# An antibody Fv against the Ronaldovirus ssDNA-binding protein

The surface covered by this antibody Fv lay across several strands and the adjoining loops of the single-stranded DNA-binding protein from Ronaldovirus. It combined charged and polar side chains with a small nonpolar patch. All structures and binding outcomes described here were computed rather than measured.

Target sequence, possibly one domain of the protein: MSNTRIQLSDKSIRNGWKLAAETERGQLFQFTPLGGPDRVDYSLFVRYTRNNAVAEAKTRAGMDGRIIGEVRTNAKGKRETVQMILDSANA

Starting Fv: VH: EVQLVQSGAEVKKPGESLRISCKGSGYTFTVYPLEWVRQMPGKGLEWMGDIEPFESTANYSPSFQGHVTISADKSISTAYLQWSSLKASDTAMYYCARMGGGGSEIESYWGQGTLVTVSS VL: DIVMTQTPLSLPVTPGEPASISCKSSQSLLDSDSGKDYLTWYLQKPGQSPQLLIYWASNRASGVPDRFSGSGSGTDFTLKISRVEAEDVGVYYCQNDFSDEATFGQGTKLEIK

Predicted structure:
């Protein structure tokens, strides 16, 4: 796991997000404000480039809901934006 | 064992639509991106794009953006490459491929190819 | 996007002799955090799908004979075959495995002369 993926995973755990799934090029984070897996308010999927930099990200309502936020492939500050989302314990 | 099995050869006319498929087996389909590669007759390999099946997120080469659609149905472990209106210049062999290895090594698996012929 | 340029495009070789193929990228493929060059080599034998030879510029894939070796870093990469065998005929491709757009080189056709 690259330094970026490790840092985002560590940050998510400290801020009420959990790493719920991991793929070859992505990580799924879920926000469970009551500390349990039974209620997911938001999910964030981060897709990584082949060299493990943040390529894009999508925030969904609940587990499988509509997309409510997006970090697009052409955005600037993609890693920083993902970090800000993960820092938002109540966002 | 990991396998990628592609749909059979196609003969089409310009302007027709087409969807070809790539079914993965022997691995967890949603863990690995699946890629599409074009090879025109007598020419080299061209990366067309890939899809992250977990979120159905497609990523395209600029050369193919707007010309093809890459999608997946994770319930049947199948990826698709689709044209809404074929051109004669779409005549080629199309490969799907899965890369990665989940560790300190990289593995590569390729489908057998799908020959698409577009002629009047 | 990253342009990958291979030389030569055609490489006739006498069996038992060495072969060398150059691949140059328009941008560095070196990831400073990992120290890896994200450059991949493939062989496509006649009538077959491509097969992986080398990943991360110098790592042989499983089952690849040790007469194949990769070297280079940054923008300049080389694939070498220490002694060419008849089964090595085909087209060799380098691929940028660094960026979100995984571009291929033009290919080098290796033939027995």
């Amino acid at each position: 796991m690259s330094n970026t993926r490790i840092q985002l995973s560590d940050k998510s755990i400290r801020n009420g997000w959990k790493l719920a799934a991991e793929t070859e090029r992505g990580q799924l984070f879920q926000f469970t404000p009551l500390g349990g897996p039974d209620r997911v308010d938001y999910s964030l999927f981060v897709r990584y480039t082949r060299n493990n930099a943040v390529a894009e990200a999508k925030t969904r309502a609940g587990m499988d809901g509509r997309i409510i936020g997006e970090v697009r492939t052409n955005a600037k500050g993609k890693r920083e934006t993902v970090q800000m989302i993960l820092d938002s314990a109540n966002a | 064992e990991v396998q990628l099995v592609q749909s059979g050869a196609e003969v089409k006319k310009p302007g027709e639509s087409l969807r070809i498929s790539c079914k993965g087996s022997g691995y967890t389909f949603t863990v690995y991106p699946l890629e599409w590669v074009r090879q025109m007759p007598g020419k080299g390999l061209e990366w067309m794009g890939d899809i992250e099946p977990f979120e159905s997120t497609a990523n395209y080469s600029p050369s193919f953006q707007g010309h093809v659609t890459i999608s997946a149905d994770k319930s049947i472990s199948t990826a698709y490459l689709q044209w809404s209106s074929l051109k004669a210049s779409d005549t080629a062999m199309y490969y799907c491929a899965r890369m990665g290895g989940g560790g300190s090594e990289i593995e590569s698996y390729w489908g057998q190819g799908t020959l698409v012929t577009v002629s009047s | 996007d990253i342009v990958m340029t291979q030389t030569p495009l055609s490489l006739p070789v006498t069996p038992g002799e060495p072969a060398s193929i150059s691949c140059k990228s328009s941008q560095s493929l070196l990831d400073s955090d990992s120290g890896k060059d994200y450059l991949t080599w493939y062989l496509q034998k006649p009538g077959q799908s491509p097969q992986l030879l080398i990943y991360w510029a110098s790592n042989r894939a499983s089952g690849v004979p040790d007469r194949f070796s990769g070297s280079g870093s940054g923008t300049d990469f080389t694939l070498k075959i220490s002694r060419v065998e008849a089964e090595d005929v085909g087209v060799y491709y380098c691929q940028n495995d660094f960026s979100d757009e995984a571009t291929f080189g033009q290919g080098t056709k290796l033939e027995i002369k």

HC and LC mark the binder's heavy and light chains, and residues without a prefix belong to the target. Numbering is sequential along each chain and follows no antibody scheme. Each variant was made from and compared with the parent sequence, the best design up to that point.

## The heavy chain from E24 and R50 to the strands

HC P33F replaced a proline that rested against target E24 and R25. The predicted result was a large regression from the parent sequence. The variant could not be placed reliably on the target, so its contacts were unknown. A phenyl ring was probably too bulky for a position so close to the target loop.

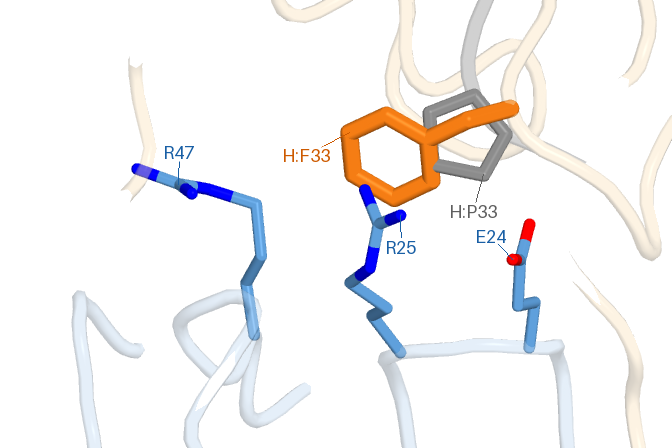
HC P33F near target E24, R25 and R47, with the old side chain in gray, the new one in orange and target residues in blue. Here and below, any dashes link polar atoms that lie close in one sampled model; the text goes by what most predictions agree on, which may be fewer bonds.

HC E35S removed a carboxylate that formed a salt bridge with target R50. The substitution was notable for leaving predicted binding about where it had been, and the parent was retained. The serine hydrogen-bonded to R50, while new bonds linked HC G103 to the R50 backbone and HC S104 to E24. Those from HC T57 to K58 and from LC F98 to N51 disappeared. The gains may have offset the losses, making this negative charge dispensable.

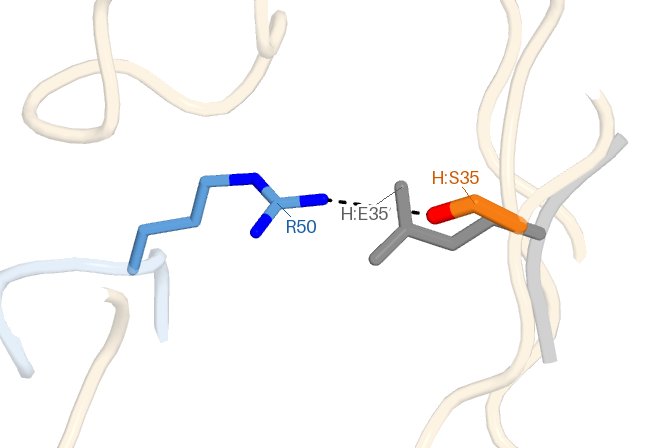
HC E35S beside target R50.

HC E35R reversed the charge of the same salt-bridge partner of R50. Its modelled affinity trailed that of the parent sequence, and no dependable binding geometry emerged. Since neutral serine had been tolerated, the likely trouble was a long, positive side chain facing a target arginine.

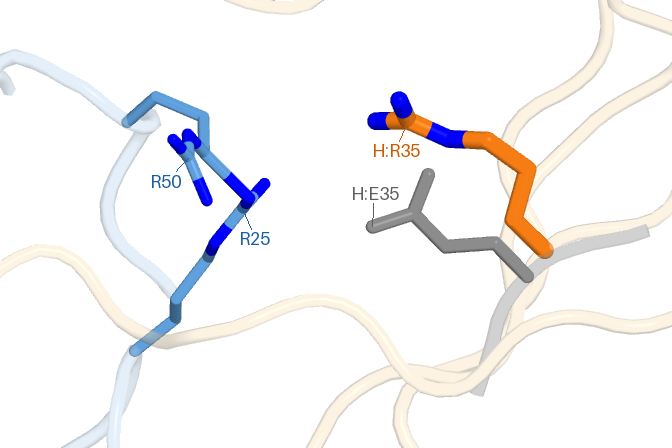
HC E35R with target R25 and R50.

HC E52H and HC F54V were introduced together in CDR-H2. The glutamate had hydrogen-bonded to target T23 and touched F45, while the phenylalanine had covered A21, T23, L28 and F45. Put simply, the pair was predicted to make the binder hold far less tightly. The bound arrangement was uncertain. Valine may have been too small to span the nonpolar patch, but its effect could not be separated from that of the histidine.

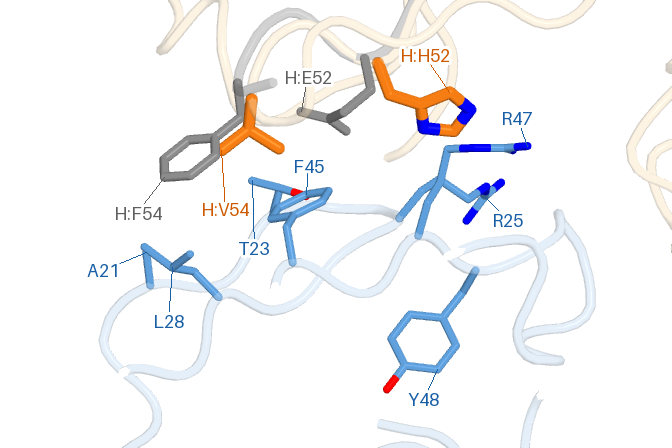
HC E52H and HC F54V, overlaid on the parent's pose, near target A21, T23, L28 and F45.

## The light chain and the segment from R47 to N51

HC Y32L altered a tyrosine lying against target E24, and LC D100R, in the same variant, replaced an aspartate that paired with R47 and touched T49. In the calculation, this was a large step back from the parent sequence, with no trustworthy placement of the binder. Repulsion between the new arginine and R47 was a plausible cause, although losing the tyrosine ring could also have mattered.

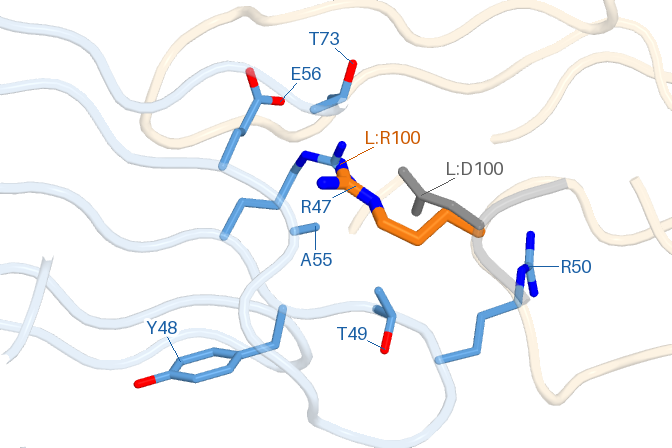
LC D100R, overlaid on the parent's pose, near target R47, T49 and A55.

LC A102R exchanged a methyl group in contact with target R50 for a long, basic side chain. The variant merited attention because it severely impaired predicted binding. No convincing complex was obtained. R50 had been held by HC E35, HC D50 and LC D97, and another arginine probably crowded that acidic site or competed for its charges.

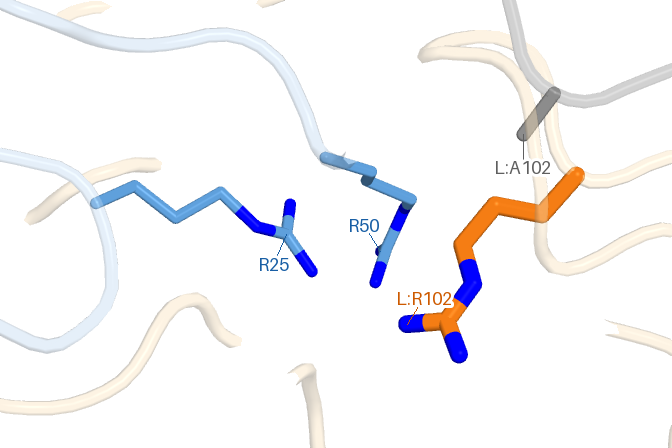
LC A102R with target R25 and R50.

LC F98Y added a hydroxyl to a residue that lay against target N51 and shared a backbone hydrogen bond with it. The expected affinity roughly equalled that of the parent sequence, which stayed in place. Tyrosine preserved these interactions and made a further hydrogen bond to N51, while the HC T57 bond to K58 was lost. The new bond may have done little more than replace one to water.

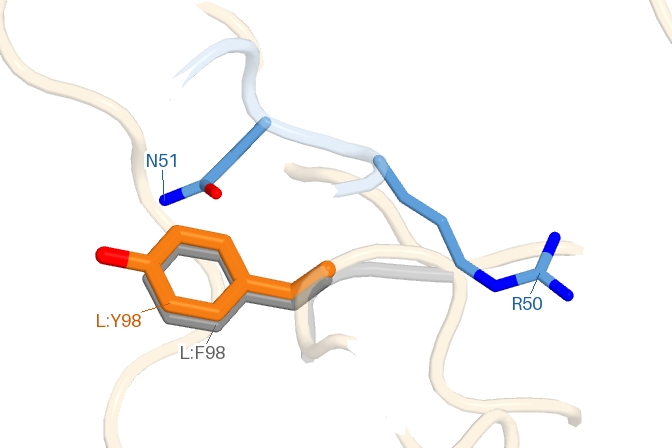
LC F98Y beside target R50 and N51.

LC Y38N and LC F98L removed aromatic rings from the same area, the tyrosine having touched R50 and N51 and the phenylalanine N51. In short, the binder was predicted to stick less tightly. Leucine maintained both the packing and the backbone bond with N51, but asparagine made no lasting contact. Elsewhere, HC T57 left K58 for R47, and HC N59 lost touch with R47. The missing tyrosine ring was the likelier cause, though neither substitution was tested alone.

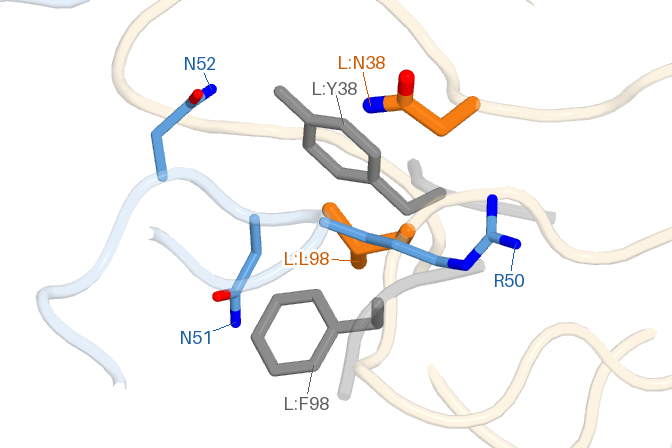
LC Y38N and LC F98L near target R50, N51 and N52.

LC S99G removed the side chain of a CDR-L3 serine that had only grazed target R50. The computed result was an improvement on the parent sequence, and the substitution was carried forward. The glycine backbone hydrogen-bonded to the backbone of R50 and to N51, and LC D31 now touched N51 and hydrogen-bonded to it. The bonds from LC F98 to N51 and from HC T57 to K58 were lost. Glycine can adopt backbone angles unfavorable to other residues, which probably let the two loops fit more closely.

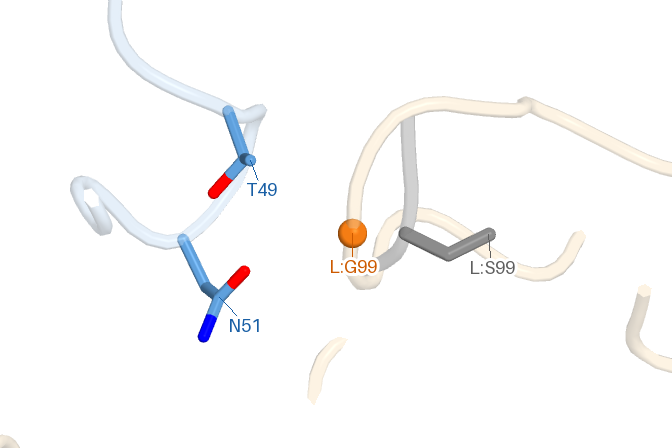
LC S99G with target T49 and N51.

## The strand face around F45 and the E24 loop

HC P33T and HC T57I were made together on the parent carrying LC G99. The proline had rested on target E24 and R25, whereas the threonine had merely brushed R47, E56 and K58. The pair was of interest because it improved predicted binding, and both substitutions entered the parent sequence. HC T33 stayed against R25 and made a backbone hydrogen bond with E24, while HC I57 settled onto F45 and R47. Threonine apparently fitted where phenylalanine had not, and isoleucine offered a nonpolar surface suited to an aromatic ring and an arginine's aliphatic stem. Either or both could have produced the gain.

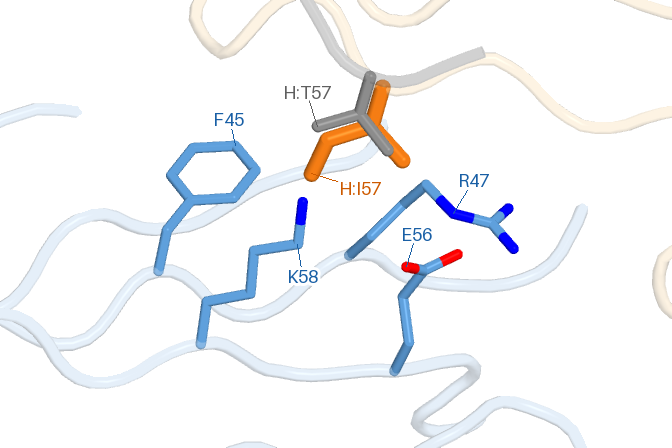
HC T57I among target F45, R47, E56 and K58.

HC I57Y enlarged that isoleucine on F45 and R47, while LC D100H replaced the aspartate that paired with R47 and touched T49. The predicted affinity fell below that of the parent sequence. Tyrosine retained the isoleucine's partners and also reached E56 and K58, and LC Y38 made contact with R50. Histidine touched T49 and A55 but formed no salt bridge, and HC N59 also parted from R47. The broader packing perhaps failed to repay the lost charge pairing, although the tyrosine itself could have been unfavorable.

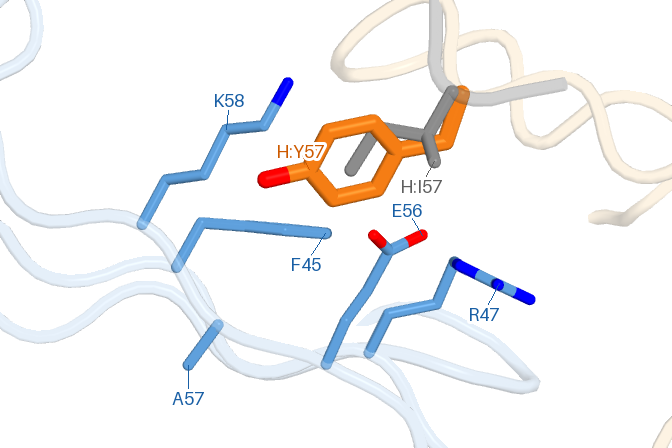
HC I57Y with target F45, R47, E56 and K58.

HC Y32E put an acid in place of the tyrosine against target E24, and LC D31I replaced the aspartate that touched and hydrogen-bonded to N51. Put plainly, the variant was expected to bind far more weakly. Its position on the target could not be established. Like charges facing each other at E24 and the loss of a polar partner for N51 were both credible explanations.

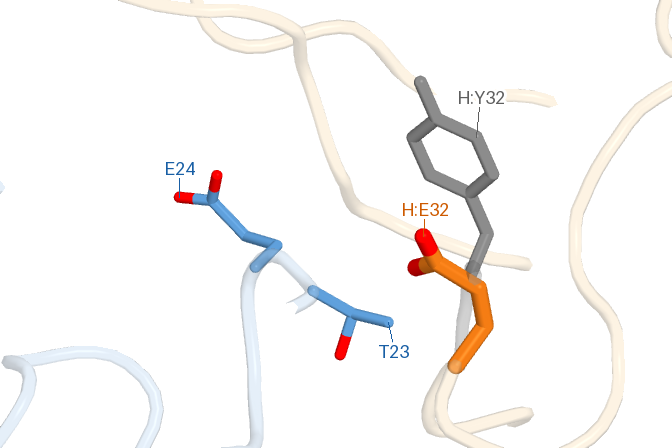
HC Y32E beside target T23 and E24.

HC V31N changed a residue whose backbone hydrogen-bonded to that of target E24. The prediction showed essentially no change from the parent sequence, and valine was kept. Asparagine made the same bond, presumably because a main-chain interaction depended little on the side chain.

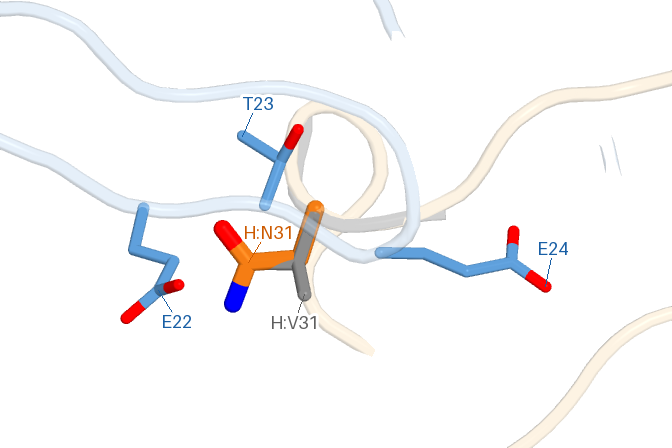
HC V31N near target E22, T23 and E24.

HC F54W enlarged the ring covering target A21, T23, L28 and F45, and LC D100Y replaced the aspartate at R47 and T49. The combination was instructive, as it greatly weakened modelled binding. Tryptophan no longer reached L28, and tyrosine lay against T49, A55 and T73 without a salt bridge. HC I57 gained contact with E56, but HC N59 left R47, and hydrogen bonds from HC G101 to E24 and from LC D33 to N3 vanished. Such scattered losses suggested that one or both larger rings had shifted the fit of the whole interface.

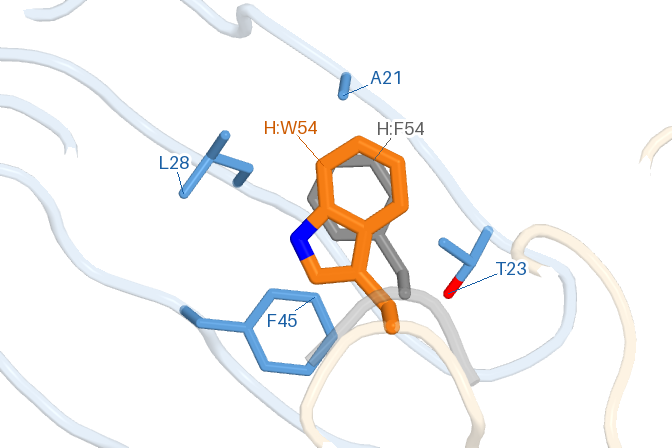
HC F54W with target A21, T23, L28 and F45.

## CDR-H3 at the edge of the interface

HC G103Y placed a ring on a glycine that had no persistent contact with the target. Its computed affinity approximately matched that of the parent sequence, and it was not adopted. The tyrosine only skimmed S2, R5 and E22, and the LC D33 bond to N3 was lost. There seemed to be room for a ring here, but no pocket to receive it.

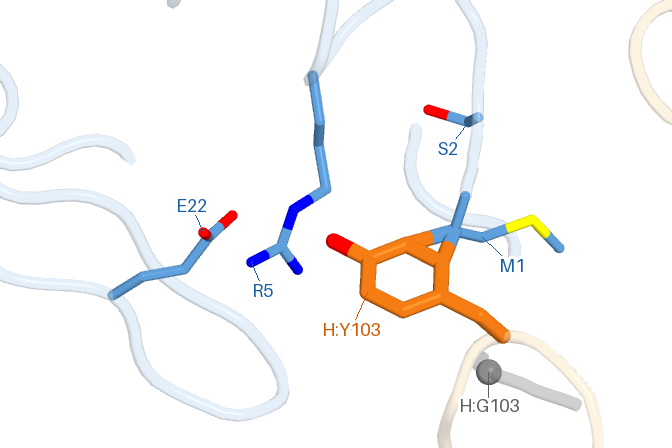
HC G103Y near target M1, S2, R5 and E22.

HC G102S and HC I106P changed a glycine that lightly touched target R50 and N52 and an isoleucine with no regular target partner. Simply put, the binder was predicted to stick much as before, and the parent was retained. Serine made only glancing contact with E24, R25 and R50, and proline did not engage the target. The HC G101 backbone bond to E24 disappeared, and the contacts did not explain why that cost so little.

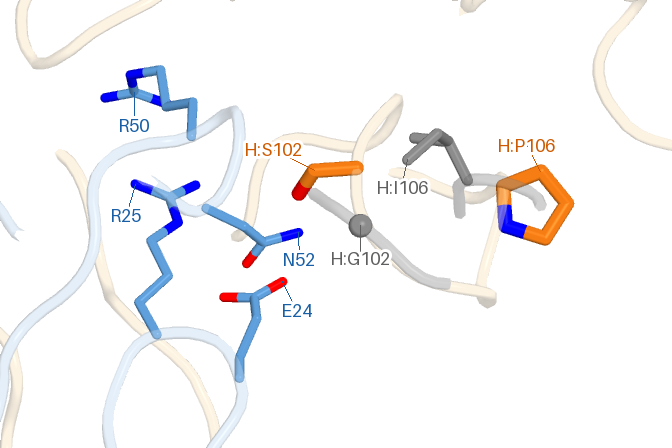
HC G102S and HC I106P with target E24, R25, R50 and N52.

## The interface as a whole

The best design carried HC P33T, HC T57I and LC S99G. Its predicted binding was far better than that of the starting Fv, although the interface was modelled with only moderate confidence.

Final Fv: VH: EVQLVQSGAEVKKPGESLRISCKGSGYTFTVYTLEWVRQMPGKGLEWMGDIEPFESIANYSPSFQGHVTISADKSISTAYLQWSSLKASDTAMYYCARMGGGGSEIESYWGQGTLVTVSS VL: DIVMTQTPLSLPVTPGEPASISCKSSQSLLDSDSGKDYLTWYLQKPGQSPQLLIYWASNRASGVPDRFSGSGSGTDFTLKISRVEAEDVGVYYCQNDFGDEATFGQGTKLEIK

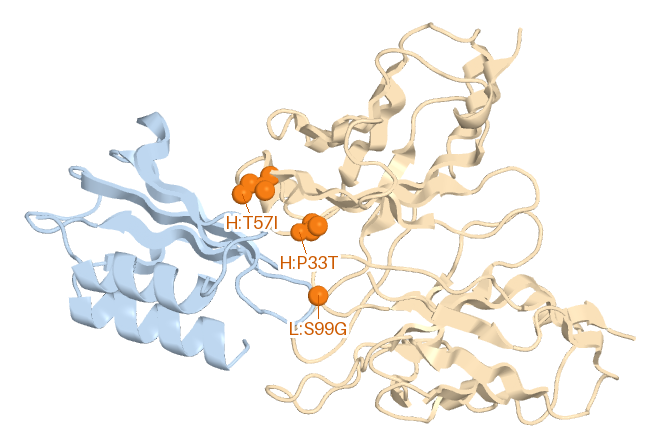
The final complex, with the target in pale blue, the binder in pale orange and side chains that differ from the start as orange spheres.

The predictions favored a binder that met the target's arginines with acids: HC E35 and HC D50 at R25 and R50, LC D97 at R50, LC D100 at R47 and HC E55 at R60. Of these, only HC E35 and LC D100 were varied. The former tolerated serine, whereas every variant lacking the latter fared worse, always with a second substitution present.

On the strands, the preferred design set nonpolar HC F54 and HC I57 around F45. At the loops, it used compact residues with backbone hydrogen bonds, HC T33 at E24 and LC G99 at R50 and N51, and only the glycine's benefit was shown in isolation. HC Y32 lay against E24, while LC Y38 and LC D31 gave N51 a ring to rest on and a polar partner. The substitutions tried at HC V31 and in CDR-H3 made little difference, as did LC F98Y.

The predictions argued most directly against bulk at HC position 33 and against arginine facing R50. Paired substitutions also cautioned against resizing HC F54, placing an acid beside E24 and depriving R47 or N51 of their partners.